The target is charged multivesicular body protein 3 from Tritrichomonas foetus, or possibly one domain of it. Its site is mostly helical, with methionines, leucines and isoleucines set among charged and polar residues.

Target sequence: MMNQVVRLPEVQATMCKLQQEMQKSGIAQEMMDDAMDAIDDTEPEDQELATKLIYNQIVGEINKAGTKQIEPIPIDPTEIQENPELVKLAAS

Starting binder, an 88-residue, three-helix minibinder: SKLREYRKILSRAIEIFEILAEFIEENLKELEGIAEALKELAEDLKEFEEALEDEETPETEKTYKRVGKLSIVIQKFIKKRIVAAAAA

Predicted starting complex, target first:
């Protein structure tokens, strides 16, 4: 019970720390803010599909490097075809 | 429901943060600060997710949305770094 009250501020602080580390590593603050704002209106289902697509692209790069073999997440291609933003993401 | 979909996004983000952190530590040492923050966030999110099932607040929904957005942002950022390193 009491852990829930403490856990929320801890998550928020750690998210801020991650954003700060990304800024130190070369991401511009404006780019970070624009990316976060652009996602705000995305439906949860489309956001989940976008997450899977980007993850599978990262896994593909990792697998090509030969350091690990990570299984990609299965994605129904018909769900992608219905959303032009997801089609663009899949092509990149 | 939308809430159930946000919980799936949270669980996916935790998995992704752990995988990215391990990859960064092994292959992108200059980004070690990001890897440490990803590990801390993944652990905090696991505890938050378990505690959350018994409670419903507007702050909880905002946190789900922000975690999902941050997951996408960090993945795009790290992907660019992996691609850039491979091209160099």
């Amino acid at each position: 019970m009491m852990n829930q009250v403490v856990r929320l501020p801890e998550v928020q602080a750690t998210m801020c720390k991650l954003q700060q580390e990304m800024q130190k590593s070369g991401i511009a603050q404006e780019m970070m803010d624009d990316a976060m704002d652009a996602i705000d209106d995305t439906e949860p289902e489309d956001q989940e599909l976008a997450t899977k697509l980007i993850y599978n692209q990262i896994v593909g790069e990792i697998n090509k490097a030969g350091t690990k073999q990570i299984e990609p997440i299965p994605i129904d291609p018909t769900e992608i075809q219905e959303n032009p933003e997801l089609v663009k993401l899949a092509a990149s | 429901s939308k809430l159930r979909e946000y919980r799936k996004i949270l669980s996916r983000a935790i998995e992704i943060f752990e995988i990215l952190a391990e990859f960064i530590e092994e292959n992108l040492k200059e980004l070690e600060g990001i890897a440490e923050a990803l590990k801390e966030l993944a652990e905090d999110l696991k505890e938050f997710e378990e505690a959350l099932e018994d409670e419903e607040t507007p702050e909880t929904e905002k946190t789900y949305k922000r975690v999902g957005k941050l997951s996408i942002v960090i993945q795009k950022f790290i992907k660019k770094r992996i691609v850039a390193a491979a091209a160099a």

All structures and binding effects here are predicted by models and should not be taken as laboratory findings. Each design mutates the template, meaning the best binder so far, and is compared with it.

What happens with valine in place of Glu47 on binder helix 2 and glutamate in place of Lys80 on helix 3?

Result: No predicted change, so the starting binder remains the template. Val47 still touches target Arg7, giving up both a salt bridge to it and an unfavorable approach to target Glu10. These effects may cancel. Either residue at position 80 only grazes target Met31.

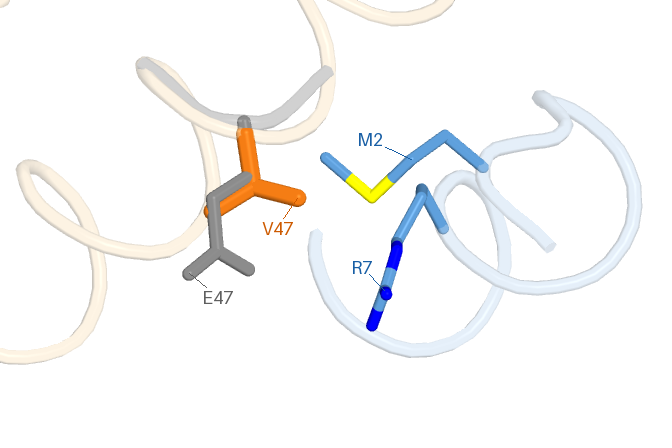
Valine in place of Glu47 near target Arg7, with the old side chain gray, the new one orange and target residues blue. Only one of the repeated predictions is pictured each time, with dashes for its possible hydrogen bonds; only those that persist from model to model count as bonds in the text.

What about arginine in place of Glu47, with histidine in place of Arg66 on helix 3?

Result: The design ties with the template in silico and is set aside. Arg47 forms a salt bridge with target Glu10 but sits near target Arg7, so either charge here meets both attraction and repulsion. His66 keeps contact with target Met15 and adds a hydrogen bond to target Gln19.

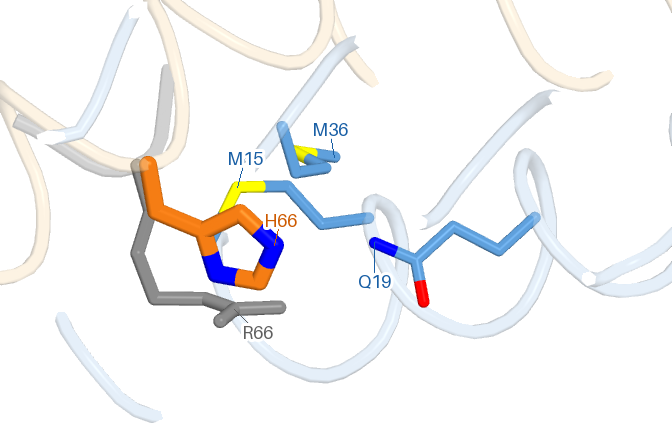
Histidine in place of Arg66, with target Met15, Gln19 and Met36.

How does helix 3 respond to glutamine in place of Arg66 and glutamate in place of Lys69?

Result: The prediction is level, and the template stays. Glu69 still lies against target Met36 and Ile39, but faces target Asp40 with a like charge where lysine made a salt bridge. New hydrogen bonds, from Gln66 to target Gln12 and from binder Lys65 to the backbone of Asp40, may compensate.

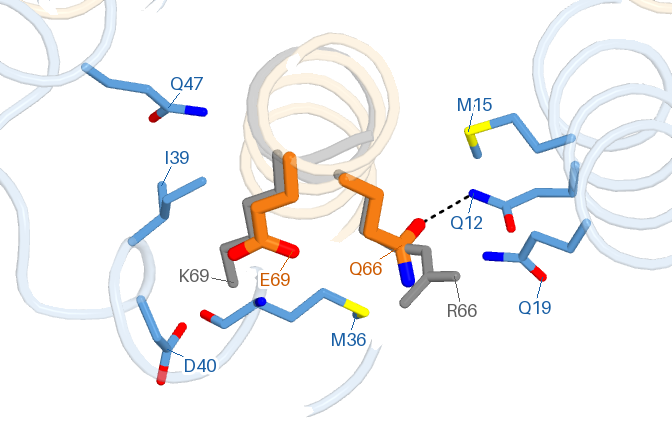
Glutamine in place of Arg66 and glutamate in place of Lys69, with target Gln12, Met15, Met36, Ile39 and Asp40.

What follows from arginine in place of Lys2 on helix 1 and glutamine in place of Glu47?

Result: There is no predicted gain or loss, and neither mutation is kept. Arg2 preserves the salt bridge to target Glu43, while Gln47 trades its salt bridge with target Arg7 for a hydrogen bond. Position 47 appears to accept quite different chemistries.

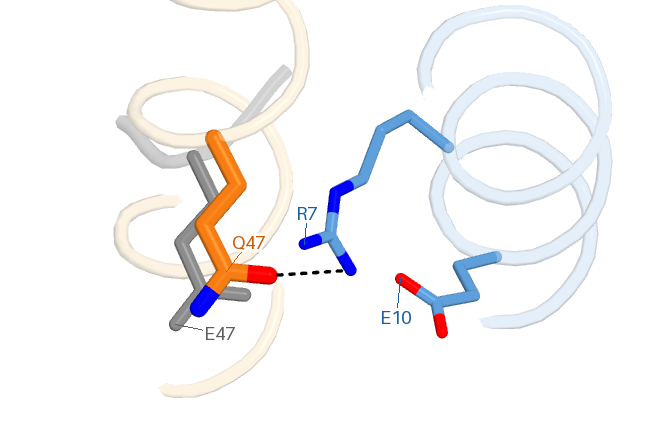
Glutamine in place of Glu47, with target Arg7 and Glu10.

What do glutamine in place of Arg12 on helix 1 and aspartate in place of Glu59 on helix 3 do?

Result: Performance in silico is about the same, leaving the template unchanged. Gln12 replaces a salt bridge to target Glu48 with a hydrogen bond and loses contact with target Ile73, but also removes a positive charge beside target Lys52, plausibly an even trade. Position 59 only brushes target Leu8 either way.

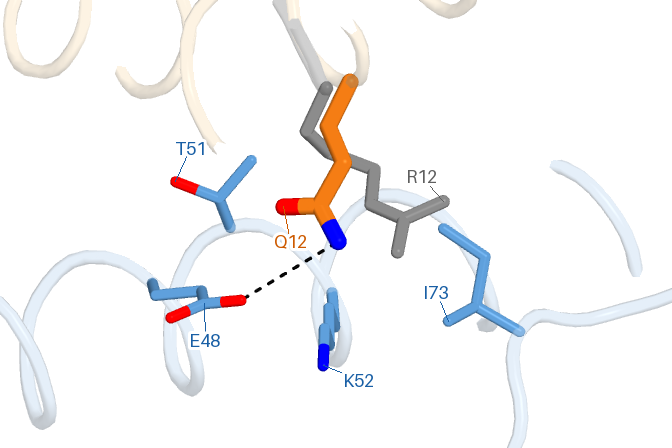
Glutamine in place of Arg12, with target Glu48, Thr51, Lys52 and Ile73.

How does the binder fare with asparagine in place of Thr63 and methionine in place of Phe77, both on helix 3?

Result: It outperforms in silico and becomes the template. Phe77 rested against target Ser25 and Ile27, whereas Met77 reaches target Met22 and Met32. A flexible, nonpolar chain may fit better among these methionines. Asn63 touches target Leu8 as threonine did, and neither mutation is tested alone, so the credit cannot be divided.

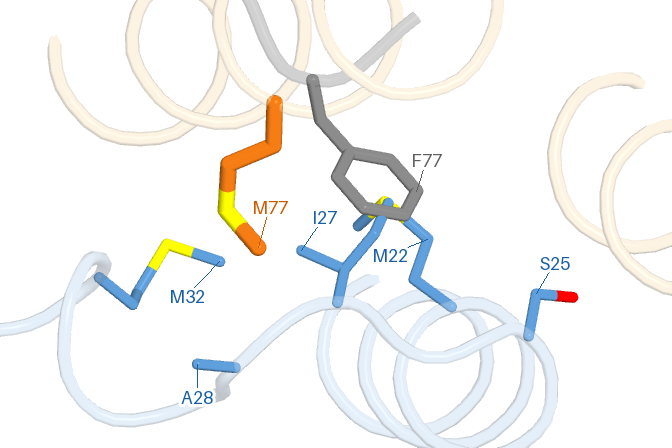
Methionine in place of Phe77, with target Met22, Ser25, Ile27 and Met32.

What is the effect of lysine in place of Tyr6 on helix 1 and leucine in place of Asn63?

Result: This is a predicted loss, so both are discarded. Tyr6 lay against target Pro44, but Lys6 finds no stable partner, and binder Lys2 and Glu5 also leave that proline. Leu63 adds target Val11 to its contact with Leu8. Losing the ring may loosen the start of helix 1 by more than leucine can offset.

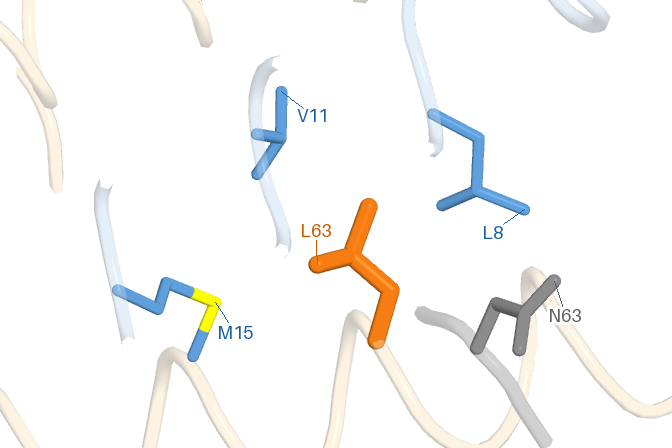
Leucine in place of Asn63, with target Leu8, Val11 and Met15 and the old binder laid onto the new pose.

What comes of isoleucine in place of Lys2 and valine in place of Ile74 on helix 3?

Result: The design matches the template in silico and is not adopted. Ile2 touches target Pro44, as lysine does in this template. The shorter Val74 retains target Met15 and Leu18 but no longer reaches Met32, suggesting some latitude in size at this nonpolar position.

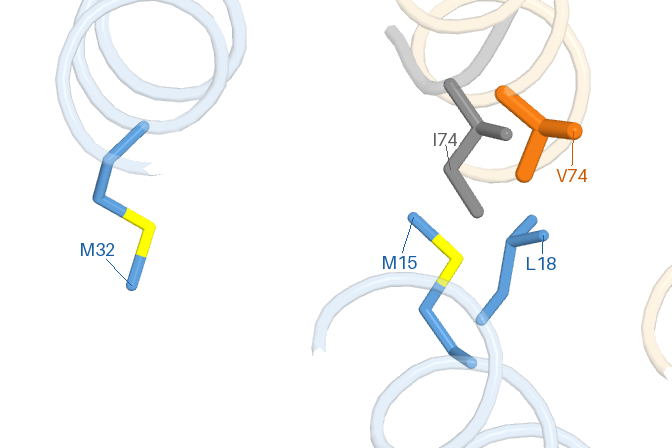
Valine in place of Ile74, with target Met15, Leu18 and Met32.

What happens with arginine in place of Leu20 on helix 1 and asparagine in place of Leu70 on helix 3?

Result: The design underperforms by a wide margin in silico and is dropped. Arg20 keeps contact with target Ile58 and gains a salt bridge to target Glu61. Leu70 bridged target Met15 and Met36, while Asn70 touches only Met15. Both mutations put polar groups against nonpolar surface, and either could pay a price for shedding water there.

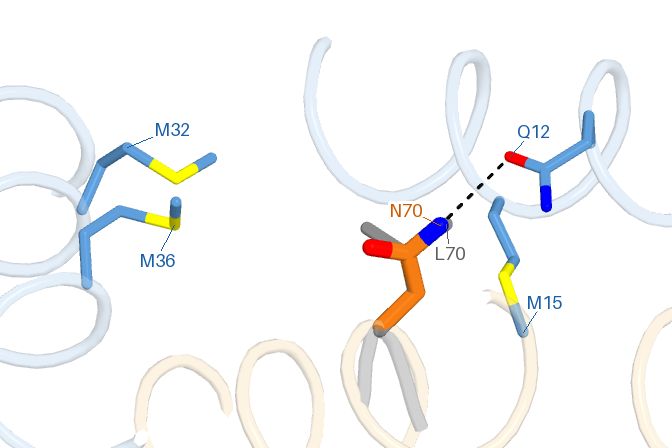
Asparagine in place of Leu70, with target Met15, Met32 and Met36.

What about glutamate in place of Lys8 on helix 1, with histidine in place of Ile82 on helix 3?

Result: A large predicted loss leaves the template as it is. Lys8 lay against target Glu48, so Glu8 brings like charges together. His82 makes fuller contact with target Glu61 than isoleucine did, while binder Glu15 loses its hydrogen bond to target Tyr55. Repulsion is a plausible cause, though it is not isolated.

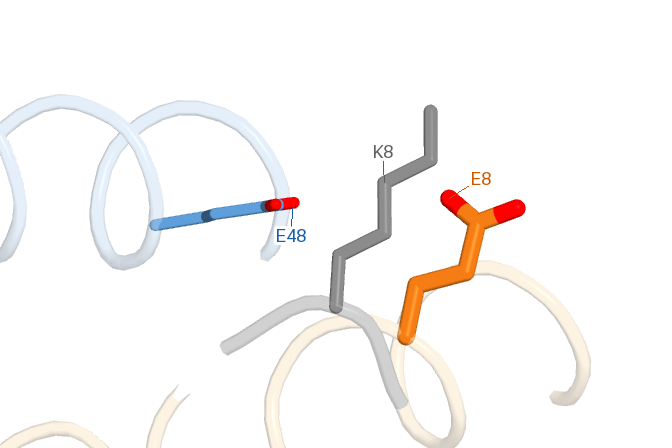
Glutamate in place of Lys8, with target Glu48.

How does the end of helix 3 respond to leucine in place of Arg81 and isoleucine in place of Val83?

Result: The pair brings a predicted gain and joins the template. Leu81 gives up a hydrogen bond to the backbone of target Ser25 but stays against target Ile27, a natural partner for a nonpolar chain. Ile83 touches target Glu61 as valine did. Binder Lys65 and Gln75 also gain hydrogen bonds, to target Gln47 and Thr51 respectively, so the benefit may be partly indirect.

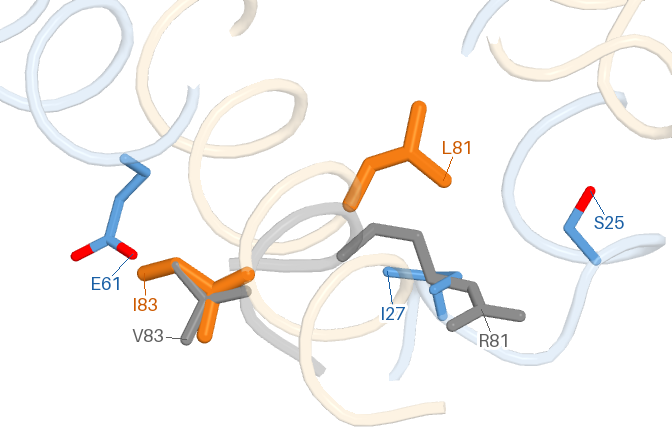
Leucine in place of Arg81 and isoleucine in place of Val83, with target Ser25, Ile27 and Glu61.

What does arginine in place of Lys69 do on its own?

Result: It underperforms in silico, and lysine stays. Arg69 keeps the salt bridge to target Asp40 and the contact with Ile39, but loses Met36. Glutamate retained Met36 in an earlier, level design, so fitting against this methionine may matter more than charge.

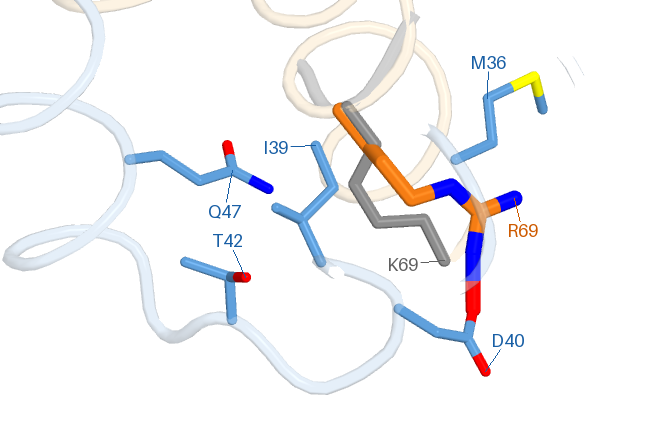
Arginine in place of Lys69, with target Met36, Ile39 and Asp40.

What is the effect of asparagine in place of Ile72 on helix 3?

Result: The model predicts a loss, and the mutation is discarded. Ile72 touched target Ile39 and Gln47. Asn72 leaves both, instead meeting target Ile54 and forming a hydrogen bond to Thr51. That bond apparently cannot make up for the fit of isoleucine.

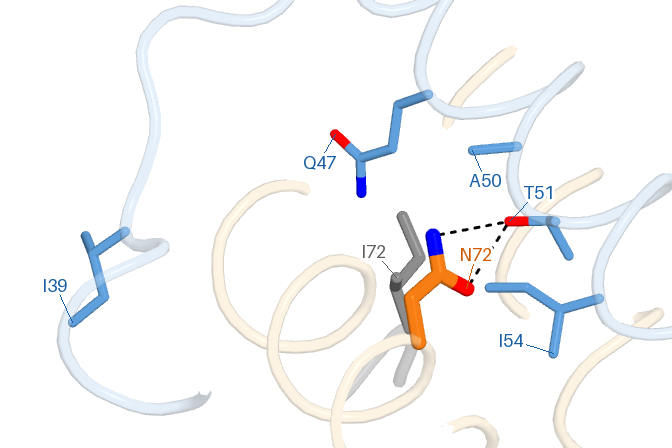
Asparagine in place of Ile72, with target Ile39, Gln47, Thr51 and Ile54.

How does phenylalanine in place of Tyr6 fare?

Result: It underperforms in silico, so tyrosine is retained. The ring still lies against target Pro44, but the contact with target Gln47 disappears. Only a hydroxyl has been removed, which suggests that the extra reach or polarity of tyrosine matters as well as its ring.

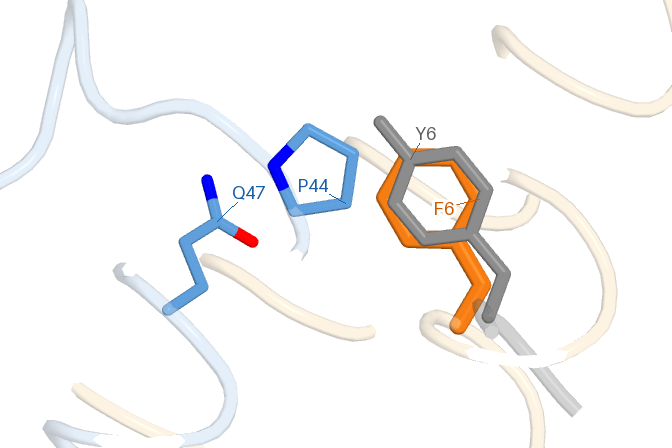
Phenylalanine in place of Tyr6, with target Pro44 and Gln47.

What follows from leucine in place of Ile72?

Result: The outcome is a predicted loss, and isoleucine stays. Leu72 keeps target Ile39 and adds Ala50, Thr51 and Ile54, but leaves Gln47. As with asparagine here, the backbone hydrogen bond between binder Lys65 and target Gln47 also goes. The position seems to need a particular shape, which wider nonpolar contact does not replace.

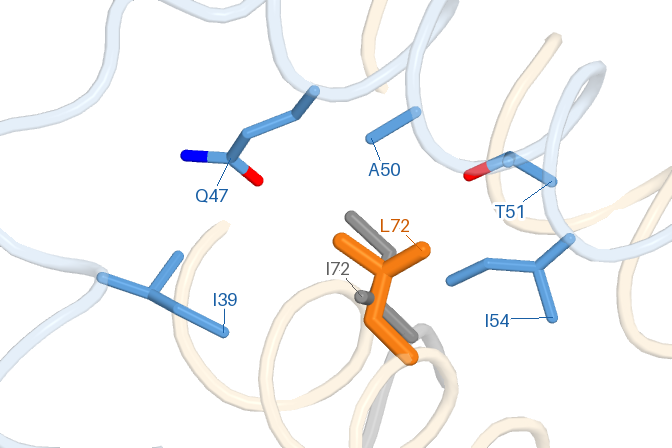
Leucine in place of Ile72, with target Ile39, Gln47, Ala50, Thr51 and Ile54.

What happens with glutamate in place of Arg66?

Result: The design strongly outperforms in silico and becomes the template. Arg66 only skimmed target Gln12 and Met36, and Glu66 sits near the like charge of target Asp40, so its own contacts do not explain the gain. Helix 3 may settle differently: binder Lys69, Lys76 and Met77 gain contact with target Asp40, Ala35 and Ile27 respectively. Histidine and glutamine here brought no gain in earlier paired designs, so removing arginine may not be enough.

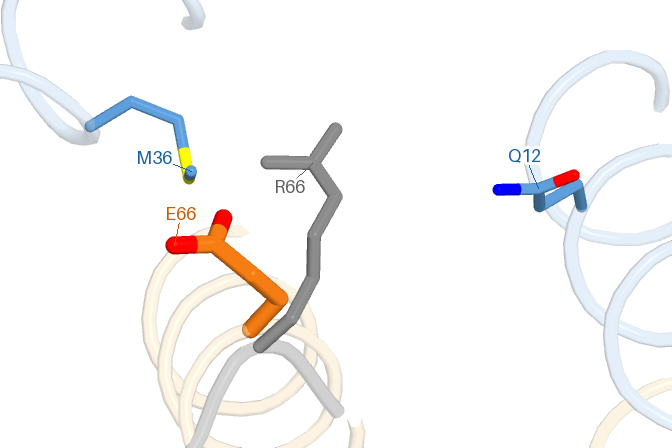
Glutamate in place of Arg66, with target Gln12 and Met36.

What do tyrosine in place of Ile34 on helix 2 and tryptophan in place of Lys76 on helix 3 do?

Result: Together they give a predicted loss and are left out. Tyr34 keeps target Glu21 and Met22, reaches Leu18, and forms hydrogen bonds to Ser25 and the backbone of Glu21. Trp76 gains target Met31 but loses Ile54 and a hydrogen bond to the backbone of Ser92. Binder Gln75 also leaves Ile54, so the bulky rings may displace their neighbors.

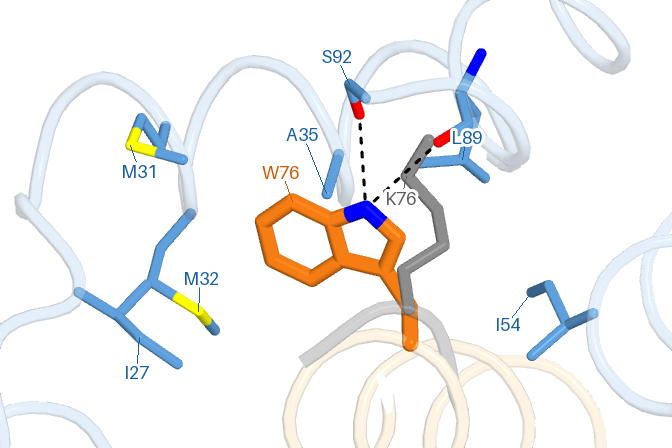
Tryptophan in place of Lys76, with target Met31, Ala35, Ile54, Leu89 and Ser92.

What comes of methionine in place of Thr60 on helix 3, with arginine in place of Lys69?

Result: The design underperforms heavily in silico, and the template stands. Met60 touches target Gln4 but cannot reproduce threonine's hydrogen bond to it. Arg69 loses target Met36 and the salt bridge to Asp40, while binder Leu70, Ile72 and Val73 also lose nonpolar contacts. Arginine alone was already unfavorable, although methionine may add to the cost.

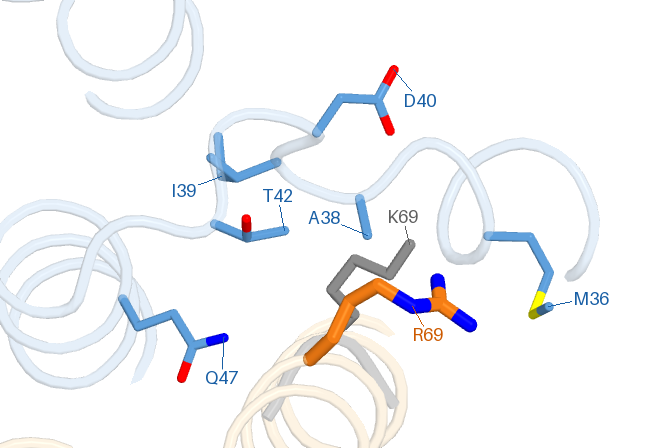
Arginine in place of Lys69, with target Met36, Ile39 and Asp40.

How does the binder fare with serine in place of Leu41 on helix 2 and leucine in place of Ile83?

Result: The predicted loss is large, and neither mutation is carried forward. Leu41 sat against target Thr14 and Met15, which the small, polar Ser41 hardly reaches. Leu83 still touches target Glu61. A gap left at position 41 is the likelier cause, though the pair is not separated.

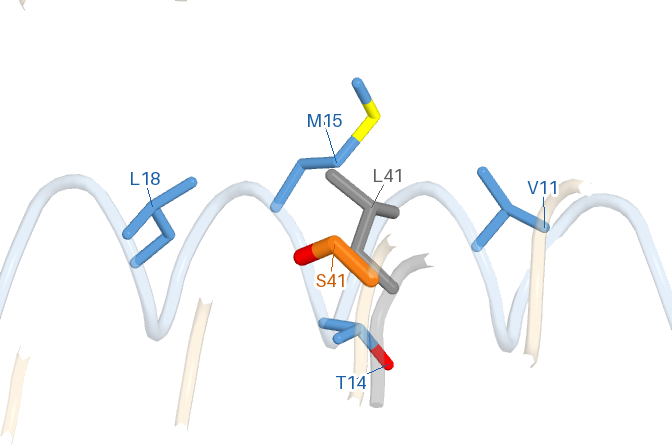
Serine in place of Leu41, with target Val11, Thr14, Met15 and Leu18.

The best design overall carries Asn63, Glu66, Met77, Leu81 and Ile83, all on helix 3. It far outperforms the starting binder in silico, and its interface is predicted with confidence.

Final binder: SKLREYRKILSRAIEIFEILAEFIEENLKELEGIAEALKELAEDLKEFEEALEDEETPETEKNYKEVGKLSIVIQKMIKKLIIAAAAA

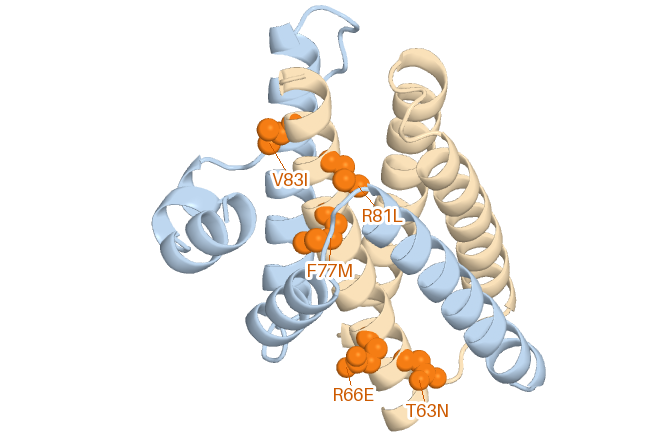
The whole final complex, with the target pale blue, the binder pale orange and the side chains that differ from the start as orange spheres.

The predictions favor a binder that covers this target's methionine-rich surface with well-fitted nonpolar side chains. Binder Leu41, Leu70 and Ile74 meet target Met15, while Val73 and Met77 meet target Met32 and its neighbors. Around this center, binder Phe48 covers target Leu8 and Val11, Leu20 meets target Ile58, and Leu81 meets target Ile27.

Single mutations point to tyrosine at binder position 6 against target Pro44, isoleucine at 72 against target Ile39 and Gln47, and lysine over arginine at 69 beside target Met36 and Asp40. Glutamate is strongly favored over arginine at 66, for reasons that remain unclear. Binder positions 2, 12 and 47 appear more forgiving.

From the paired mutations, the predictions more tentatively argue against polar residues at binder positions 20, 41 and 70, a negative charge at 8 facing target Glu48, and bulky rings at 34 and 76. They favor preserving the fit of helix 3 over adding a hydrogen bond or salt bridge at its expense.